Scientist: How does an antibody grip a patch of strands and loops where charged side chains, which are costly to take out of water, lie among aliphatic and aromatic ones? That is the problem posed by our target, a DUF4268 domain-containing protein.

The target sequence is: MSHMPILDSFRHWMQQEQKWLQRSCITTEERKQDDTLCNDDSFEPFIGYIHESKKAIGQVTLWVSRQMEFEVINLATEERLLWTYVEQIEEQEASFKKILEPYFDALQSGDKV

The starting antibody Fv is: VH: QVQLQESGPGLVKPSETLSLTCTVSGFTSKIYRIHWVRQAPGKGLEWLGVIVYSENTYYNTPFTSRLTISVDTSKNQFSLKLSSVTAADTAVYYCARRDLLDSIHWGQGTLVTVSS VL: EIVLTQSPDFQSVTPKEKVTITCRASQSVDSDLHWYQQKPDQSPKLLIKHASQLLSGIPSRFSGSGSGTDFTLTINSLEAEDAATYYCQQDNEYPETFGQGTKLEIK

The two are predicted to dock like this:
Amino acid sequence: MSHMPILDSFRHWMQQEQKWLQRSCITTEERKQDDTLCNDDSFEPFIGYIHESKKAIGQVTLWVSRQMEFEVINLATEERLLWTYVEQIEEQEASFKKILEPYFDALQSGDKV
Amino acid sequence: QVQLQESGPGLVKPSETLSLTCTVSGFTSKIYRIHWVRQAPGKGLEWLGVIVYSENTYYNTPFTSRLTISVDTSKNQFSLKLSSVTAADTAVYYCARRDLLDSIHWGQGTLVTVSS
Amino acid sequence: EIVLTQSPDFQSVTPKEKVTITCRASQSVDSDLHWYQQKPDQSPKLLIKHASQLLSGIPSRFSGSGSGTDFTLTINSLEAEDAATYYCQQDNEYPETFGQGTKLEIK
């Protein structure tokens, strides 16, 4: 039984997307809580993913407060292709695909979106 | 838990090379940038340069001829060397690690005094 | 090189008052403008990233706004512990740069 349903929903959605991501040559690595404990003055549960394509690398973090932040960097040029902060994602319809469409677009193209 | 510690001699003679090491412990992502920033006594913050995960370096324009930033990945150690120092290079020197999503950690800083 | 000019350089402020510090960039930095607080003998502390995103653990009396070339840090109701020097910083392009700093003191 989970006490953090939004994080579980995101993990489940990411698992459902793995077939599509693999066909797009995008690898997925889950980042767990231990990476952020010393970065903040206060602790908040989150789930994070690192995605890598041939052209770019990205990171997305979702907090239990429903805040989401994501960034994509071009591997060759080291330039930021995308950065987005969502102050609170909507509970209904949890549109992870729609929110992250520019993120995966930048990962695939290696271009600013 | 990422921690950074600057180390090196606190006193350097004019015309010599200032050499500092930043030791990084605790782990986050494999994508990082290690910045060096200094602050002369009573003055503001001055960005010196950065080494990124590709080991590419980028330097502030006034320092391109004197500054070398490097890494020893086997020791998680980052080095700063500033050649031909003068009294104007007296400052507190900081290293800082920036990960993706602008997660940043600063070292405590180390004072380097340039004096004969 | 992108020059960041802060205003004011120095301000003596009564507790509970609202404080506004501005930062003007010589060319657009989009939202790649960050605010640091530094107290004597301490490392800089990041307060606000990307112009307006308050970091976890930072009191809600701090806020940031702006984009492009004009940015503002606001302290809604000043506390004694907020006496410090504040810097804006851009990372839109290398070399990264800091503003000259704004020193706040309590009256």
């Amino acid at each position: 039984m989970s006490h953090m349903p939004i994080l579980d929903s995101f993990r489940h959605w990411m698992q459902q997307e793995q077939k599509w991501l693999q066909r797009s040559c995008i690898t997925t690595e889950e980042r767990k809580q231990d990476d952020t404990l010393c970065n903040d003055d206060s602790f908040e549960p989150f789930i994070g993913y690192i995605h890598e394509s041939k052209k770019a690398i990205g990171q997305v973090t979702l907090w239990v407060s429903r805040q989401m932040e994501f960034e994509v960097i071009n591997l060759a040029t080291e330039e930021r292709l995308l950065w987005t902060y969502v102050e609170q994602i909507e509970e209904q319809e949890a549109s992870f695909k729609k929110i992250l469409e520019p993120y995966f677009d930048a990962l695939q193209s290696g271009d600013k979106v | 838990q990422v921690q950074l510690q600057e180390s090196g001699p606190g006193l350097v003679k004019p015309s010599e090379t200032l050499s500092l090491t930043c030791t990084v412990s605790g782990f986050t992502s494999k994508i990082y940038r290690i910045h060096w920033v200094r602050q002369a006594p009573g003055k503001g913050l001055e960005w010196l340069g950065v080494i990124v995960y590709s080991e590419n370096t980028y330097y502030n324009t006034p320092f391109t001829s004197r500054l070398t930033i490097s890494v020893d990945t086997s020791k998680n150690q980052f080095s700063l060397k500033l050649s031909s120092v003068t009294a104007a290079d007296t400052a507190v020197y900081y290293c800082a690690r920036r990960d993706l999503l602008d997660s940043i950690h600063w070292g405590q800083g180390t004072l380097v005094t340039v004096s004969s | 090189e992108i020059v960041l000019t802060q205003s004011p350089d120095f301000q003596s402020v009564t507790p509970k008052e609202k404080v506004t510090i501005t930062c003007r960039a010589s060319q657009s930095v989009d939202s790649d403008l960050h605010w640091y607080q530094q107290k004597p003998d301490q490392s800089p502390k990041l307060l606000i990233k990307h112009a307006s995103q308050l970091l976890s653990g930072i009191p809600s009396r701090f806020s940031g706004s702006g984009s492009g070339t004009d940015f503002t840090l606001t302290i809604n109701s000043l506390e004694a512990e907020d006496a410090a020097t504040y810097y804006c910083q851009q990372d839109n392009e290398y070399p990264e740069t800091f503003g000259q700093g704004t020193k706040l003191e309590i009256k």

Colleague: Every structure and binding outcome here is computed rather than measured. Antibody residues are labelled heavy or light and numbered sequentially along each chain.

Scientist: Heavy Ile31, in CDR-H1, rests against target Ile57. Any binding penalty from I31L?

Colleague: Yes, a predicted penalty. No reliable pose emerges, so I can only infer that isoleucine's shape matters, since leucine is similarly hydrophobic.

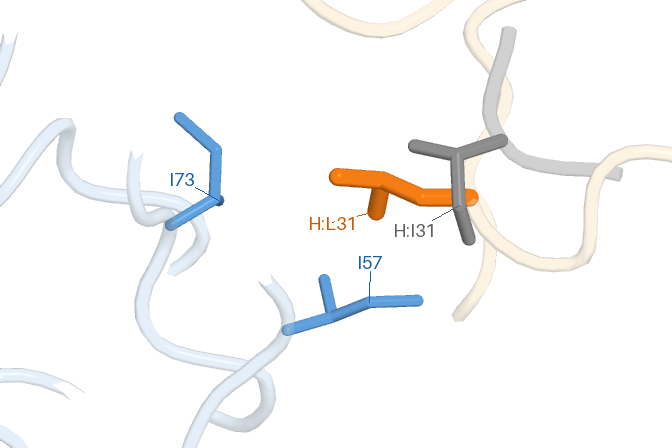
Heavy I31L with target Ile57 and Ile73, showing the old side chain in gray, the new in orange and the target residues in blue. The close-ups each come from a single predicted structure, whose polar contacts are dashed; the text follows the consensus of the predictions, so the two can differ.

Scientist: Heavy Tyr53, in CDR-H2, grazes target Asn74, Leu75 and Glu78. True or false: Y53V weakens binding.

Colleague: True, as modelled. The variant cannot be placed with confidence; perhaps valine is too short to replace the ring.

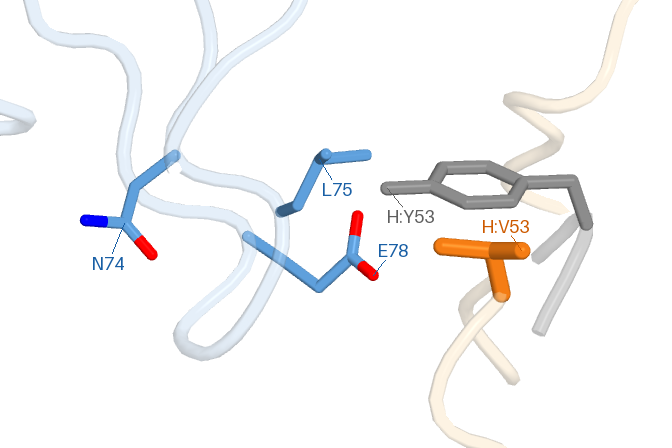
Heavy Y53V with target Asn74, Leu75 and Glu78.

Scientist: Back at heavy Ile31, against target Ile57, evaluate I31E: better binder, worse or equivalent?

Colleague: Predicted worse, again without a dependable pose. With leucine also losing, the position seems to prefer isoleucine's particular nonpolar shape. The starting design remains our baseline.

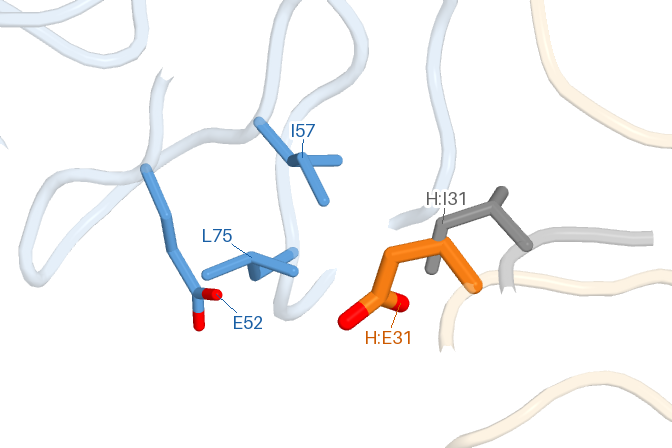
Heavy I31E with target Glu52, Ile57 and Leu75.

Scientist: Light Gln53, in CDR-L2, hydrogen-bonds to target Glu69 and leans on Tyr85. Does Q53V do anything to binding at all?

Colleague: Yes, it greatly strengthens predicted binding and joins the baseline. Valine gives up the hydrogen bond but stays against target Tyr85. A compact hydrophobic group probably suits that aromatic ring better than a flexible amide does.

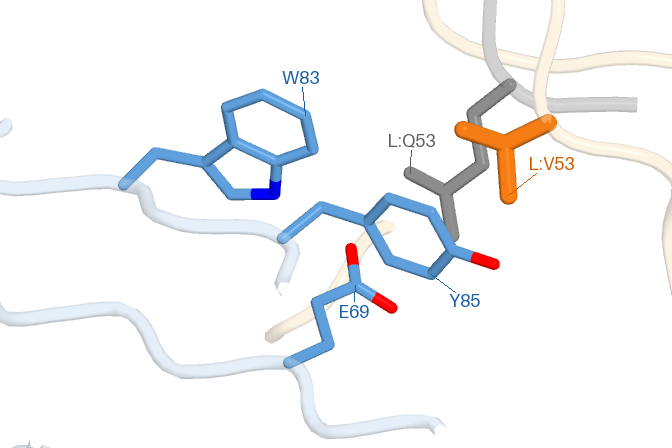
Light Q53V with target Glu69, Trp83 and Tyr85.

Scientist: Heavy Val52, in CDR-H2, sits against target Glu78, while light Asp32, in CDR-L1, now only brushes target Arg80. Would heavy V52T with light D32H tighten or loosen the grip?

Colleague: Loosen it, the prediction says. Each new residue hydrogen-bonds to its target neighbour, but heavy Asn56 and Tyr58 lose their bonds to target Glu78, and heavy Tyr53 loses one to target Asn74's backbone. Those losses may outweigh the gains, though this trial isolates neither substitution.

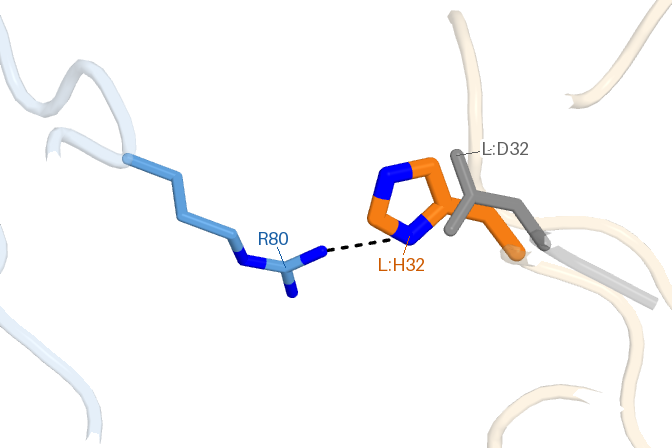
Light D32H with target Arg80.

Scientist: Heavy Leu101, in CDR-H3, nestles among target Gln59, Glu69, Phe70 and Glu71, its backbone bonding to Glu71. Light His50, in CDR-L2, meets target Trp83. Is the variant with heavy L101S and light H50W predicted to bind better?

Colleague: No, predicted far worse, with no trustworthy pose. Serine may leave a gap, or tryptophan may crowd its neighbours.

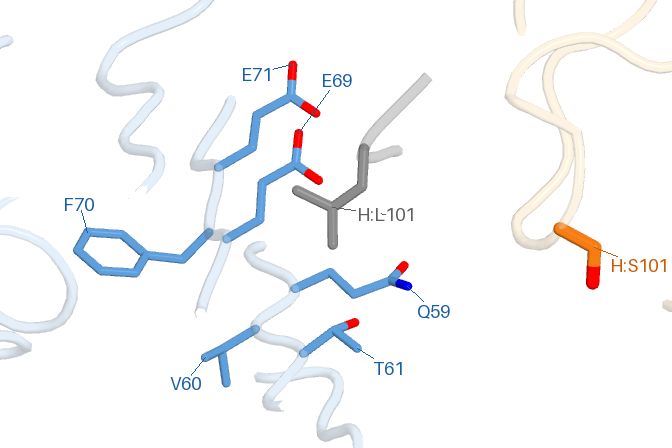
Heavy L101S, laid onto the earlier design's pose, with target Gln59, Val60, Thr61, Glu69, Phe70 and Glu71.

Scientist: Light Asp32 still just skims target Arg80. Any penalty from D32H alone?

Colleague: Yes, computed binding falls, so aspartate stays. Histidine lies against target Arg80 and hydrogen-bonds to it, and light Asp91, in CDR-L3, gains a salt bridge to the same arginine. These contacts don't explain the loss.

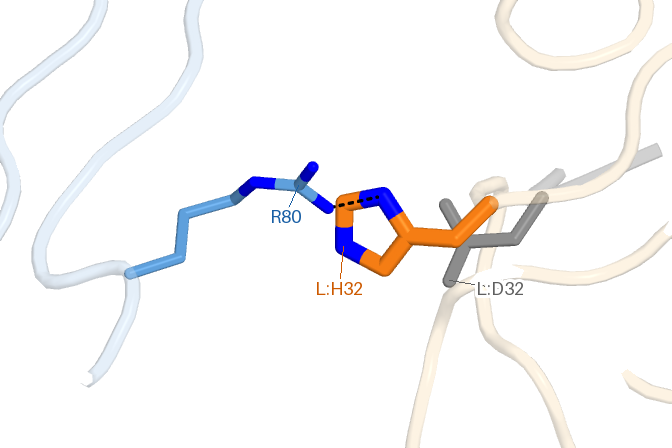
Light D32H with target Arg80.

Scientist: Take heavy Leu101 by itself, amid target Gln59 and Glu69 through Glu71. True or false: L101I makes a weaker binder.

Colleague: True, and the predicted drop is large. Isoleucine loses target Phe70 and the backbone bond to Glu71. Heavy Leu100 picks up target Gly58, but heavy Tyr53 loses its bonds to the target backbone. Branching closer to the main chain probably changes how the loop seats.

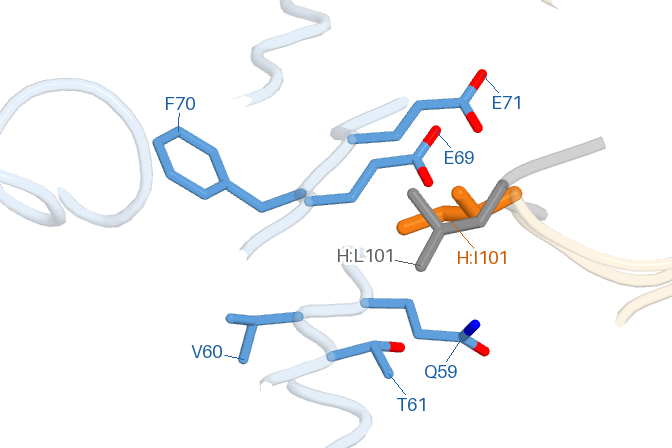
Heavy L101I with target Gln59, Val60, Thr61, Glu69, Phe70 and Glu71.

Scientist: Heavy Asp102, in CDR-H3, forms a salt bridge with target Arg80 but lies near Glu69. Light Ser31, in CDR-L1, has no consistent partner. Evaluate heavy D102F with light S31V: better, worse or equivalent?

Colleague: A better binder in the prediction, and both enter the baseline. The phenylalanine only grazes target Glu71, while the valine settles against target Trp83. Relief of repulsion between acids, added hydrophobic contact, or both could be responsible.

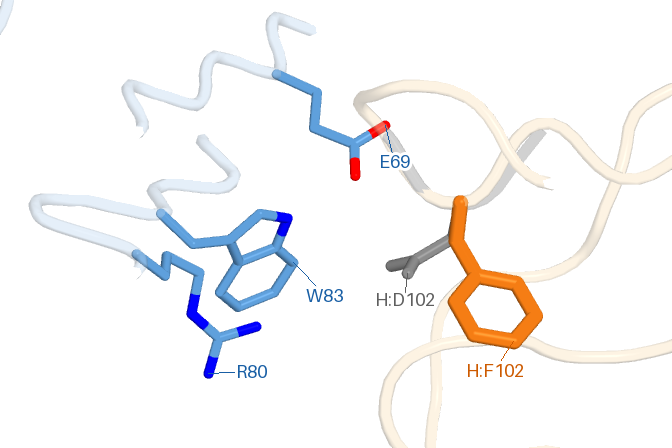
Heavy D102F with target Glu69, Arg80 and Trp83.

Scientist: Heavy Tyr53 now lies across target Ile73, Leu75 and Glu78, bonding to the backbone of Asn74 and Leu75. Light Val31 touches target Trp83. Does heavy Y53K with light V31I affect binding?

Colleague: Yes, it is expected to weaken it. Isoleucine keeps the tryptophan contact. The lysine and heavy Ser54 bond through their backbones to target Glu78, but heavy Asn56 and Tyr58 release it, and light Ser56 releases target Ser42. Losing the ring plausibly rearranges CDR-H2.

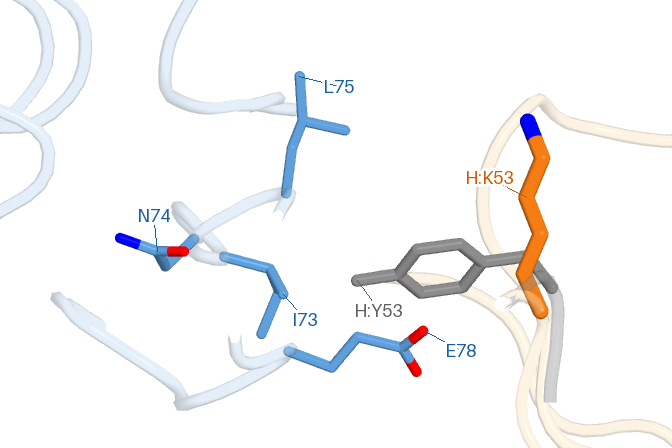
Heavy Y53K with target Ile73, Asn74, Leu75 and Glu78.

Scientist: Heavy Tyr53 covers that same stretch, and light Ser56, in CDR-L2, bonds to target Ser42's backbone. Would heavy Y53N with light S56K tighten or loosen the hold?

Colleague: Loosen it, as modelled. Lysine gains a salt bridge to target Glu44, contact with Trp63 and a hydrogen bond to Gln67. Asparagine, however, makes only a backbone bond to target Glu78, which heavy Asn56 and Tyr58 again release. The heavy-chain losses may dominate.

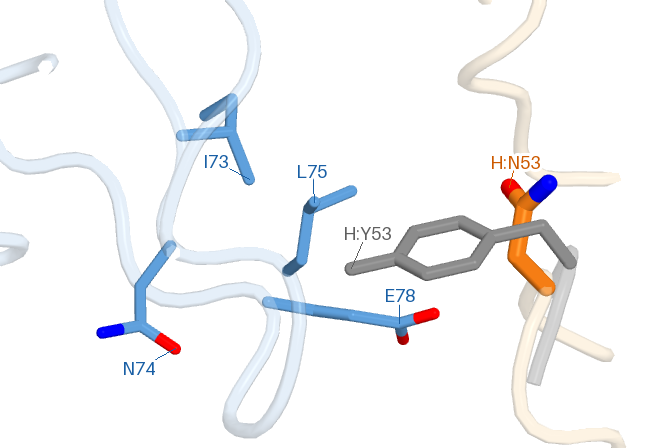
Heavy Y53N with target Ile73, Asn74, Leu75 and Glu78.

Scientist: Light Lys49, in the framework, pairs with target Glu69. Is light K49H, combined with heavy Y53M at the tyrosine covering target Leu75, predicted to bind better?

Colleague: No, predicted much worse. Methionine touches target Leu75 and Glu78 without tyrosine's hydrogen bonds, and the salt bridge disappears. Bonds from heavy Asn56 and Tyr58 to target Glu78 also go, as does light His50's to target Trp83. Mostly uncharged histidine is probably a poor partner for glutamate, although both substitutions may contribute.

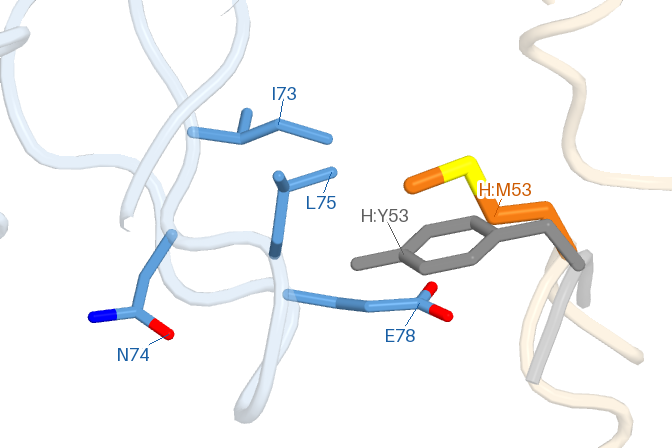
Heavy Y53M with target Ile73, Asn74, Leu75 and Glu78.

Scientist: In CDR-H2, heavy Tyr53 leans on target Glu78 and heavy Asn56 hydrogen-bonds to it. Any penalty from Y53V with N56E?

Colleague: Yes, a computed penalty. Valine touches target Glu78 and bonds to it through the backbone, but the new glutamate finds no stable partner. Heavy Tyr58 and light Ser56 lose their hydrogen bonds too. Charge repulsion may compound the loss of the ring.

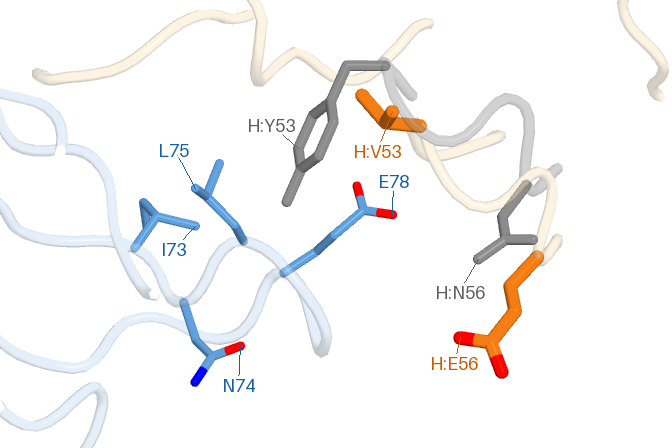
Heavy Y53V and N56E with target Ile73, Asn74, Leu75 and Glu78.

Scientist: Light Val53 rests on target Tyr85. True or false: V53L weakens binding.

Colleague: False; predicted binding barely shifts, and valine stays. Leucine reaches both target Trp83 and Tyr85, but light Val31 loses its contact with that tryptophan, so the changes may cancel.

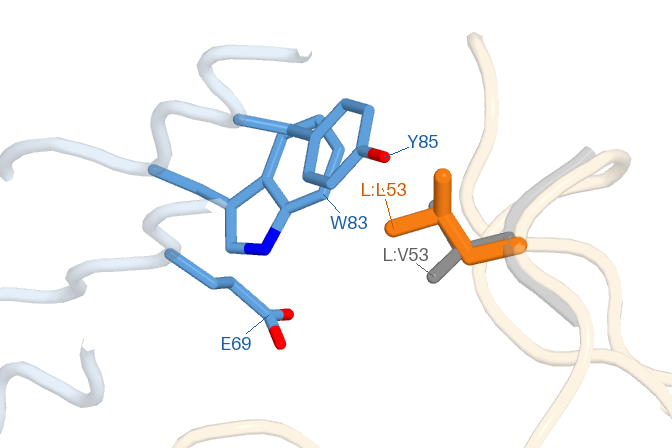
Light V53L with target Glu69, Trp83 and Tyr85.

Scientist: In this baseline, light Asp32 forms a salt bridge with target Arg80. Evaluate D32H here: better, worse or equivalent?

Colleague: Predicted better, and it joins the baseline. Histidine again lies against target Arg80 and bonds to it, with light Asp91 supplying a salt bridge. Heavy Tyr58 gains packing against target Glu78, while light Ser56 loses its bond to target Ser42. Since D32H lost earlier with similar arginine contacts, its benefit apparently depends on heavy D102F, light S31V or both.

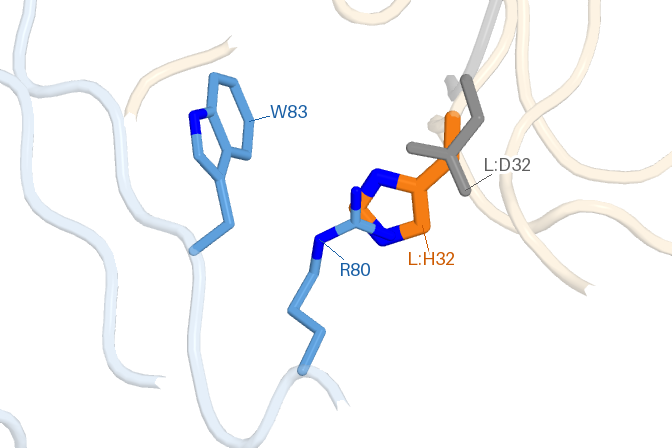
Light D32H with target Arg80 and Trp83.

Scientist: Heavy Tyr53 covers target Ile73, Leu75 and Glu78, and heavy Leu101 keeps its seat by target Phe70. Do Y53S and L101G together do anything to binding?

Colleague: Yes, they sharply weaken it in the prediction. No reliable pose remains, presumably because the small replacements strip packing from two loops at once.

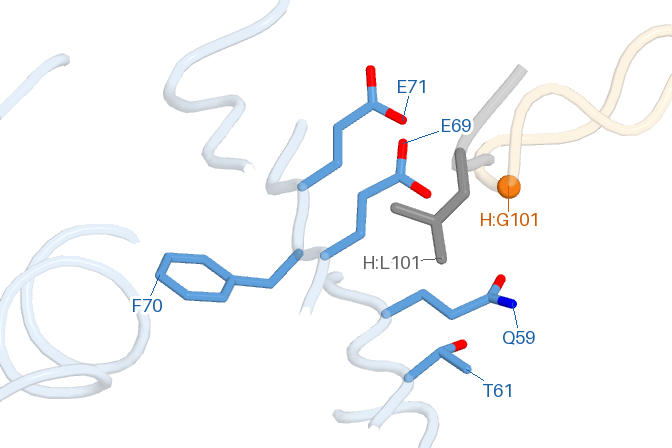
Heavy L101G, laid onto the earlier design's pose, with target Gln59, Thr61, Glu69, Phe70 and Glu71.

Scientist: Light Ser56 now scarcely reaches target Ser42. Would S56H tighten or loosen the grip?

Colleague: Likely neither, as modelled, so serine stays. Histidine hydrogen-bonds to target Glu44 and Trp63 and rests on the latter, but heavy Tyr58 loses its packing against target Glu78, possibly offsetting the gain.

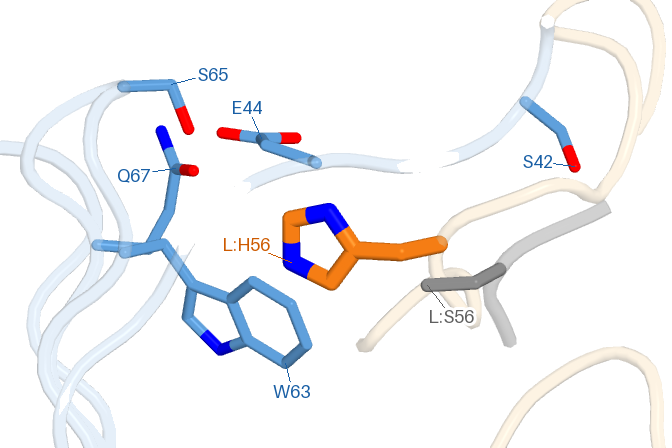
Light S56H with target Ser42, Glu44, Trp63, Ser65 and Gln67.

Scientist: Which design ranks best overall?

Colleague: The one carrying heavy D102F with light S31V, D32H and Q53V. It has a confidently modelled interface and is predicted to bind far better than the start.

Its sequence is: VH: QVQLQESGPGLVKPSETLSLTCTVSGFTSKIYRIHWVRQAPGKGLEWLGVIVYSENTYYNTPFTSRLTISVDTSKNQFSLKLSSVTAADTAVYYCARRDLLFSIHWGQGTLVTVSS VL: EIVLTQSPDFQSVTPKEKVTITCRASQSVDVHLHWYQQKPDQSPKLLIKHASVLLSGIPSRFSGSGSGTDFTLTINSLEAEDAATYYCQQDNEYPETFGQGTKLEIK

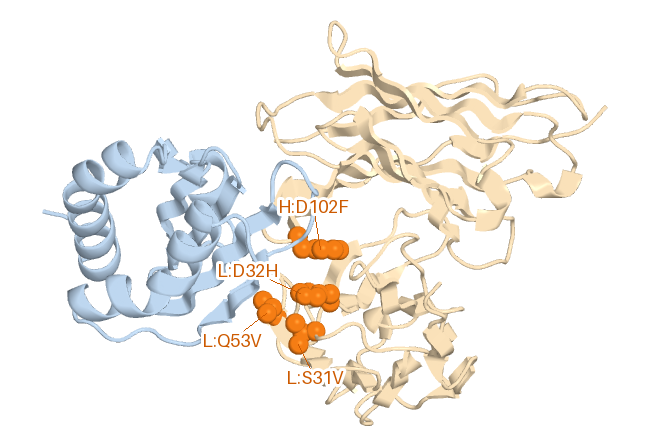
The final complex, with the target pale blue, the binder pale orange and side chains that differ from the start as orange spheres.

Scientist: So what does this target want from a binder?

Colleague: On the heavy chain, the predictions favor specific shapes: Ile31 against target Ile57, Leu101 on the strands around target Phe70, and Tyr53 offering a ring and hydrogen bonding at target Leu75. Heavy Ser54, Asn56 and Tyr58 supply neutral hydrogen-bond donors around target Glu78.

On the light chain, they favor valine or leucine at position 53 against target Tyr85, and probably a positive Lys49 opposite target Glu69. Light Val31, beside target Trp83, and heavy Phe102 are favored as a pair, and light His32 against target Arg80 is favored only in the design carrying that pair.

They argue against replacing heavy Tyr53, against gaining contacts at the expense of the bonds to target Glu78, and against treating leucine and isoleucine as interchangeable at heavy positions 31 and 101.